# Fitting a minibinder to a YbaK-family protein

The site on the YbaK/proline--tRNA ligase associated domain protein of Thomasclavelia ramosa posed a problem of mixed chemistry. Hydrophobic side chains lay among acidic and basic ones, alongside exposed backbone groups. A binder had to cover the greasy surfaces while compensating any polar group it stripped of water.

Target sequence: MDIYKFLTQLGIDYQKINHQSVSTVEEAMFINEQIDGVACKNLFLKSSDKQFFIYMMTVERRADLKYIAKQIGSKRLSFASDEELVELLKLIPGSVTPLGIINDNKRVKILIDRELRAQRLLIHPNINTATISITYDDLLLFINACGNEYLII

Starting 70-residue minibinder: FYSDGEMYLDEFDQYRDEMSSSEIKKFEKKAEKYFDRLFKRIKKLDDPKRAERLYERVKKVYRKLMRKIN

Predicted complex (target, then binder):
């Protein structure tokens, strides 16, 4: 599915820049200087019972996996494999993004750190050589249009 | 944006006291596979100076993780 066409059909306004692939937080912060929004980490996680999640948080903090597990009622979280990323979301390694759920059969749940509310969010449009900026409210519109579940934690 | 492998440090640090020896070996194999792929992606970057900087950063993360496991 063409992610740009899908966003446009939903009436979602986005800013976009193209760049070389980004692999580190420092590189993400440099991109952030060129486009409005907060840089996000997107962690592709699974629970011990094979439920899958994308957790979105600011790049400035380390993930607290035990806290996240507690909020969703899971005993333990691990990150999902690259093979699972390709299979469920059709994404290459290094391009984890909530926008990948356009390719999902409603299996992946989006977990959004409450710090991201009311912000513009910098995320990959399913490739790691571009970044778009959309609002938090438009992200929720996108998730709802795909029909995946989400939770603010 | 995706981390330089620091998630594996976070996972191990937070769960290591709850892992059996067998779970630690499975985790180690998963981490080694991820880092091998990450190093290969870094070697394919067009800018050799950027590739070298990223390689050294990721190598530090990997060595730190392996030291904690062993």
């Amino acid at each position: 599915m063409d992610i740009y066409k899908f966003l446009t059909q939903l009436g979602i306004d986005y800013q976009k820049i193209n760049h070389q692939s980004v692999s580190t937080v420092e590189e993400a912060m440099f991109i952030n200087e060129q486009i409005d929004g907060v840089a996000c980490k997107n962690l592709f996680l699974k629970s011990s019972d094979k439920q899958f999640f994308i957790y979105m948080m600011t790049v400035e903090r380390r993930a607290d996996l035990k806290y996240i597990a507690k909020q969703i009622g899971s005993k333990r979280l691990s990150f999902a494999s690259d093979e699972e990323l390709v299979e469920l979301l059709k994404l290459i390694p290094g391009s984890v993004t909530p926008l990948g759920i356009i390719n999902d059969n409603k299996r992946v749940k989006i977990l959004i750190d409450r710090e991201l509310r009311a912000q513009r969010l910098l995320i990959h449009p399913n490739i790691n050589t571009a970044t778009i900026s959309i609002t938090y409210d438009d992200l929720l519109l996108f998730i709802n249009a795909c029909g995946n579940e989400y939770l603010i934690i | 944006f995706y981390s330089d492998g620091e998630m594996y440090l976070d996972e191990f640090d937070q769960y290591r006291d709850e892992m059996s020896s067998s779970e630690i070996k499975k985790f180690e194999k998963k981490a080694e596979k991820y880092f091998d792929r990450l190093f290969k992606r870094i070697k394919k970057l067009d800018d050799p100076k950027r590739a070298e900087r990223l390689y050294e950063r990721v190598k530090k993360v990997y060595r730190k993780l392996m030291r904690k496991i062993n």

All structures and binding effects described here came from prediction, and none was measured. A script chose the replacements, and each variant was built on and compared with the best design so far, called the reference.

## The N-terminal loop and first helix

The first variant combined Ser3Asp and Met7Lys. Binder loop residue Ser3 had grazed target Ser23, while Met7, in the first helix, lay against target Leu43 and Phe79. Swapped into the starting design, the pair boosted predicted binding, and both were carried forward. Asp3 settled against target Ser23 and Gly94, and Lys7 kept only Phe79. Better seating of the loop may have helped, although neither replacement was tested alone.

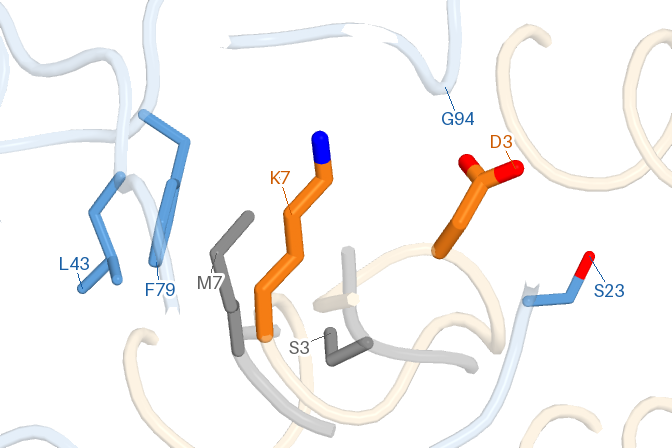
Ser3Asp and Met7Lys, with old side chains in gray, new ones in orange, and target Ser23, Leu43, Phe79 and Gly94 in blue. Throughout, dashed lines are the polar contacts of just the one model drawn; the text counts only contacts that most of the models share.

Glu11Asp and Glu18Lys both altered the first helix. Glu11 had rested on target Leu65, Ser78 and Phe79 and hydrogen-bonded to the Phe79 backbone, while Glu18 paired with target Lys66. This variant's modelled grip was far looser than before, and no reliable pose emerged. Shortening position 11 could have cost packing, and Lys18 could have repelled Lys66.

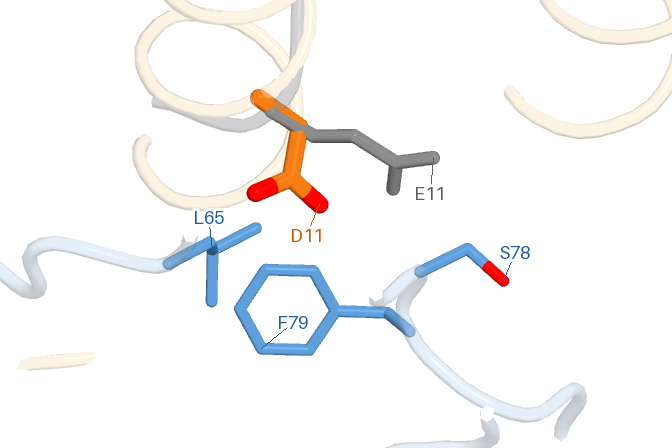
Glu11Asp near target Leu65, Ser78 and Phe79, overlaid on the earlier pose.

Tyr2Gln came with Asp10Pro. The loop's Tyr2 had contacted target Lys41 and Phe79, and Asp10, in the first helix, formed a salt bridge with target Arg62. With both replacements in place, the target was predicted to be engaged far worse than by the reference. The binder could not be placed with confidence. Proline lacks an amide hydrogen and may have disrupted the helix, though losing the aromatic ring could also have mattered.

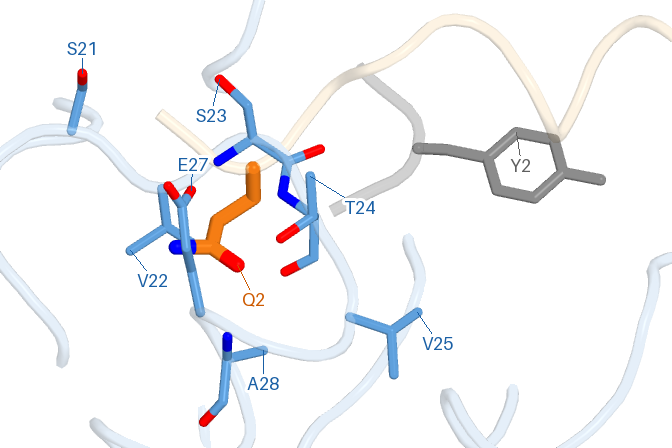
Tyr2Gln beside target Ser21 to Val25, overlaid on the earlier pose.

Glu11Asn and Glu18Arg revisited the binder glutamates facing target Phe79 and Lys66. Together they greatly impaired computed binding, leaving the docking uncertain. A shorter side chain at 11 and a reversed charge at 18 were again plausible, inseparable causes.

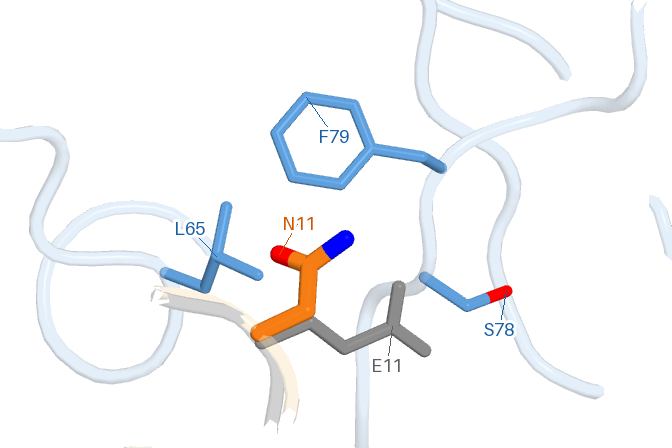
Glu11Asn with target Leu65, Ser78 and Phe79, superposed on the earlier pose.

Asp3Asn, made alone, neutralized the binder residue lying against target Ser23 and Gly94. The variant's predicted hold was far weaker than the reference's. Asn3 found no stable partner, binder Tyr2 left target Lys41, and binder Phe1 picked up target Ser23. Because aspartate and asparagine are nearly the same size, the carboxylate's charge or hydrogen-bonding pattern probably helped position this loop.

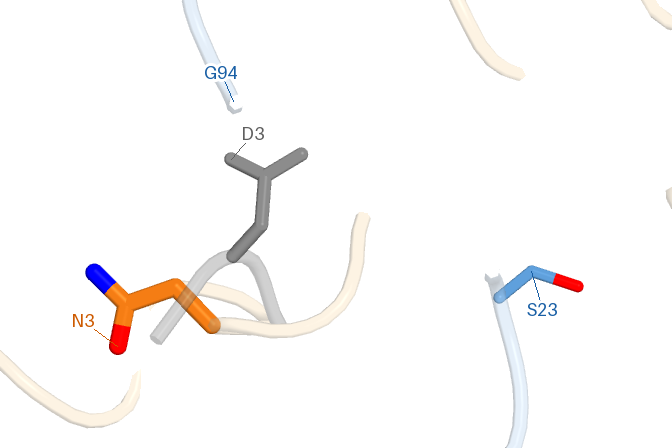
Asp3Asn next to target Ser23 and Gly94.

## Around the target's Ser21 loop

Phe1Asn and Leu45Ala changed two binder loop residues. Phe1 had packed against target Val22 and Ala28, whereas Leu45 only brushed target Ser21. With these in place, modelled engagement was worse than the reference's. Neither new residue made a lasting contact, and binder Asp3 lost target Gly94. The N-terminal loop may have shifted, but the cost could have come from either replacement.

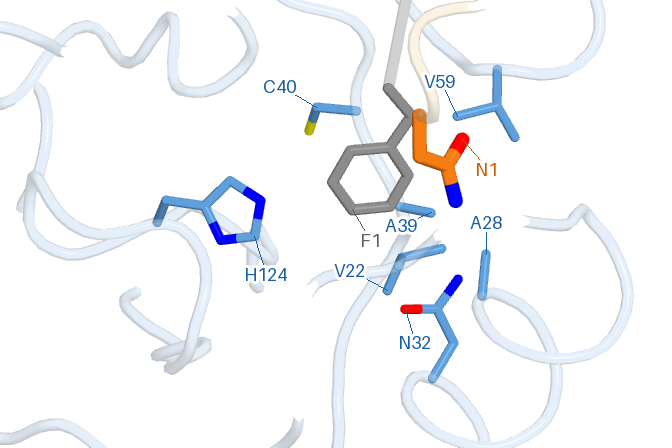
Phe1Asn with target residues including Val22, Ala28 and Cys40.

Asp3Gln was paired with Arg50His. Asp3 had lain against target Ser23 and Gly94, while Arg50, in the third helix, hydrogen-bonded to the target's Ser21 backbone and formed a salt bridge with its Glu27. Introduced into the reference, the pair sharply reduced predicted binding. Gln3 merely skimmed target Asn42 and Leu43, and His50 lost both polar links. Histidine, shorter and mostly neutral, was probably a poor substitute, though the carboxylate at 3 had gone too.

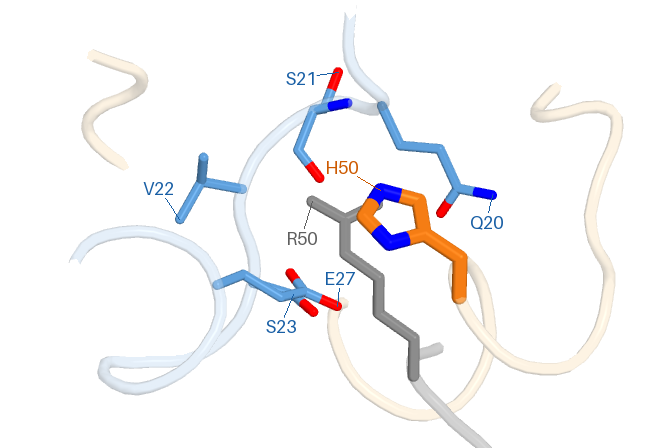
Arg50His facing target Gln20 to Ser23 and Glu27.

Asp3Glu lengthened the binder acid beside target Ser23 and Gly94, and Asp10Thr removed the one paired with target Arg62. The variant's computed grip was looser than before. Glu3 hydrogen-bonded to the Gly94 backbone but left Ser23, while Thr10 held Arg62 through packing and a hydrogen bond. These contacts perhaps failed to repay the lost salt bridge or the altered fit of the loop.

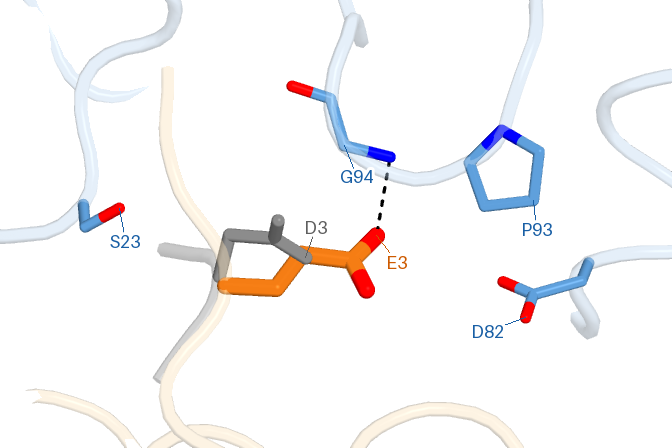
Asp3Glu among target Ser23, Asp82, Pro93 and Gly94.

## The target's strand edge and the third helix

Tyr15Asn removed a ring from the first helix. Tyr15 had lain across target Leu65, Lys66 and Arg76 and hydrogen-bonded to the backbone of target Leu77. With Asn15 in place, the target was engaged better in the prediction, and this variant became the reference. Asn15 kept the Leu77 bond and the Arg76 contact. Binder Glu18 gave up its Lys66 salt bridge for a backbone-mediated hydrogen bond with Arg76. The compact amide may have let the helix sit more comfortably against the strand edge.

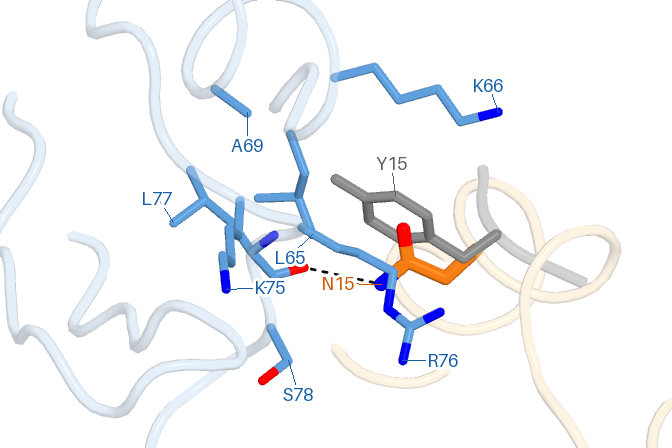
Tyr15Asn with target residues including Leu65, Lys66, Arg76 and Leu77.

Arg50Lys kept the charge on a binder residue that touched target Gln20, bonded to the Ser21 backbone and paired with Glu27. Swapped into the reference, it weakened predicted binding. Lys50 made no persistent contact, and binder Leu54 lost target Ser23. Arginine's broad guanidinium group may have bridged those partners more dependably than a single amine could.

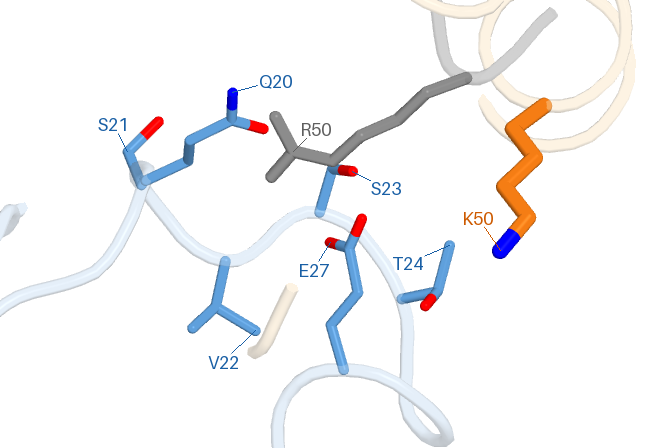
Arg50Lys opposite target Gln20 to Thr24 and Glu27.

Glu11Asp was next combined with Leu54Tyr. Glu11 had contacted target Leu65, Ser78 and Phe79, and Leu54, in the third helix, rested on target Ser23. The modelled grip was much looser than before. Asp11 retained Ser78 and the Phe79 backbone bond but lost Leu65, while Tyr54 stayed on Ser23. Binder Tyr2 moved from target Lys41 to the Ser23–Val25 stretch, and binder Arg50 and Arg57 lost target Gln20 and Glu26, respectively. Either the shorter acid or the bulkier ring could have unsettled the interface.

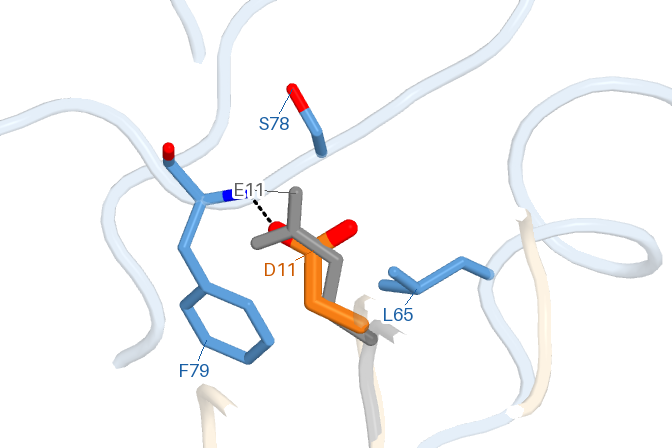
Glu11Asp against target Leu65, Ser78 and Phe79.

## The rim and the face around target Phe79

Phe1Ser and Arg37Asn each shortened a binder side chain. Phe1 had contacted target Val22, Ala28 and Cys40, and Arg37, in the second helix, formed salt bridges with target Asp82 and Glu83. With both in place, predicted engagement surpassed the reference's, and both were kept. Ser1 only grazed target Ser23 to Val25, Asn37 hardly reached Glu83, and binder Arg50 lost target Gln20. The contacts did not explain the gain, but neither original side chain appeared indispensable.

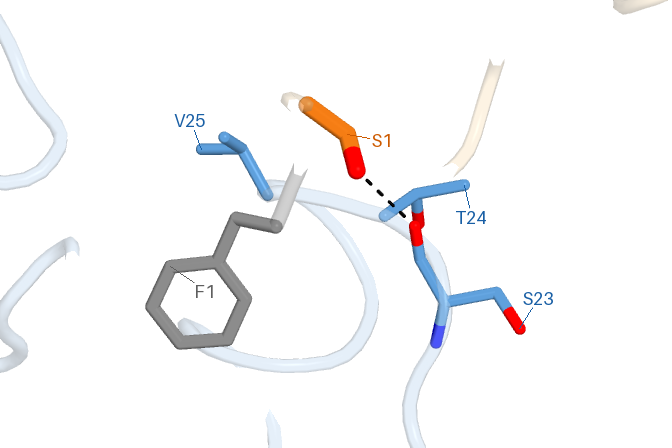
Phe1Ser near target Ser23, Thr24 and Val25, with the old binder overlaid on the new pose.

Glu11Arg reversed the binder charge beside target Leu65, Ser78 and Phe79, while Tyr34Ala trimmed a second-helix residue that had just brushed target Asp82. The pair severely impaired computed binding and gave no trustworthy pose. Arginine cannot accept hydrogen bonds as glutamate does and probably fitted poorly, although losing Tyr34 might have affected the binder's own fold.

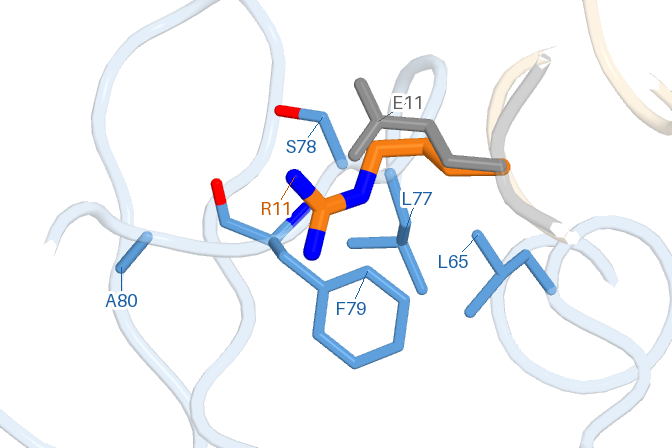
Glu11Arg beside target Leu65 and Leu77 to Ala80, overlaid on the earlier pose.

Asp46Lys accompanied a repeat of Arg50Lys. Binder loop residue Asp46 had no regular target partner, while Arg50 held target Glu27 and the Ser21 backbone. The predicted grip was about as tight as before, and the reference stood. Lys46 stayed clear of the target, but this time Lys50 preserved both interactions and added a hydrogen bond to Ser21. Lysine could apparently serve here in some settings, helped either by Lys46 or by the intervening replacements.

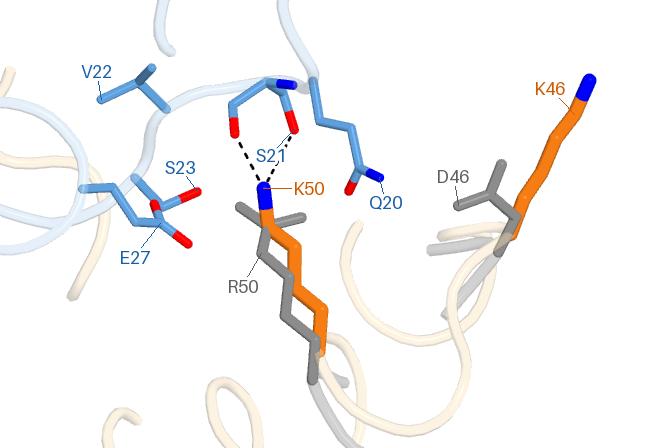
Arg50Lys and Asp46Lys, with target Gln20 to Ser23 and Glu27.

Tyr2Arg and Asp3Asn changed neighbors in the binder's loop. Tyr2 had packed against target Lys41, Leu43 and Phe79, while Asp3 by then only skimmed target Ser23 and Gly94. With this pair, the target was modelled as less well engaged than by the reference. Arg2 lay on target Val25 instead, and Asn3 remained marginal. Lost aromatic packing was a plausible cause, but Asp3Asn had already been costly alone.

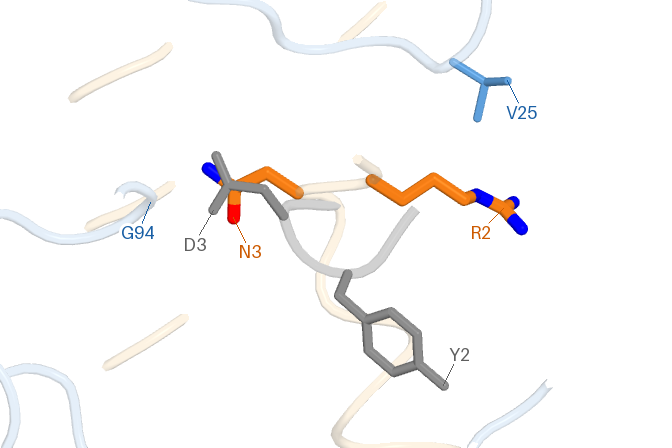
Tyr2Arg and Asp3Asn near target Val25 and Gly94, with the old binder overlaid on the new pose.

Lys7Arg and Glu18Gln were conservative replacements in the first helix. Lys7 had rested on target Phe79, and Glu18 made a backbone-mediated hydrogen bond with target Arg76. Swapped into the reference, they greatly weakened predicted binding. Both interactions nevertheless survived, Arg7 added a salt bridge to target Asp82, Gln18 packed against Arg76, and binder Tyr2 gained target Val25. Nothing in these contacts accounted for the decline.

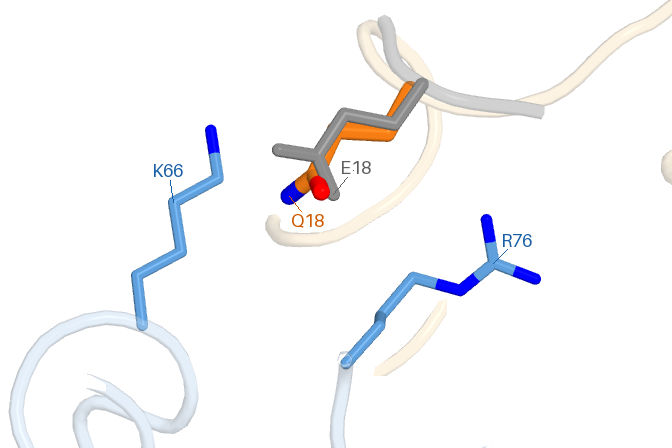
Glu18Gln with target Lys66 and Arg76.

## What the target asked of a binder

The best design overall carried Phe1Ser, Ser3Asp, Met7Lys, Tyr15Asn and Arg37Asn. It was predicted to bind far better than the starting design, through a confidently modelled interface.

Its sequence: SYDDGEKYLDEFDQNRDEMSSSEIKKFEKKAEKYFDNLFKRIKKLDDPKRAERLYERVKKVYRKLMRKIN

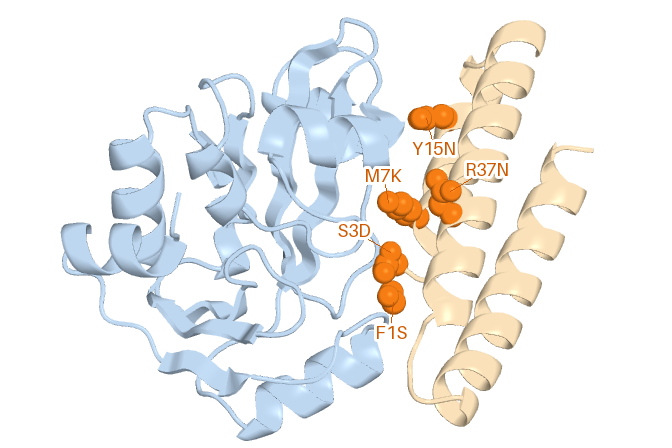
The whole final complex, with the target in pale blue, the binder in pale orange and side chains that differ from the start as orange spheres.

The predictions favored a first helix whose polar side chains met the target's backbone: glutamate at binder position 11, spanning Leu65 to Phe79, and a compact asparagine at 15, bonded to Leu77. Every variant replacing Glu11 or Glu18 fared far worse, though each carried another change. In the loop, they favored aspartate over asparagine at 3 and, less certainly, an aromatic residue at 2 over target Leu43 and Phe79, with Lys7 alongside.

Around this center, the favored design matched binder Asp10 to target Arg62 and a long basic residue at 50, most dependably arginine, to target Ser21 and Glu27. Binder Asp13, Gln14, Glu23, Lys30, Lys33 and Arg57 supplied further polar links but were never varied.

The predictions argued against shortening or reversing the acid at 11, placing proline in the first helix, and adding salt bridges or bulk for their own sake.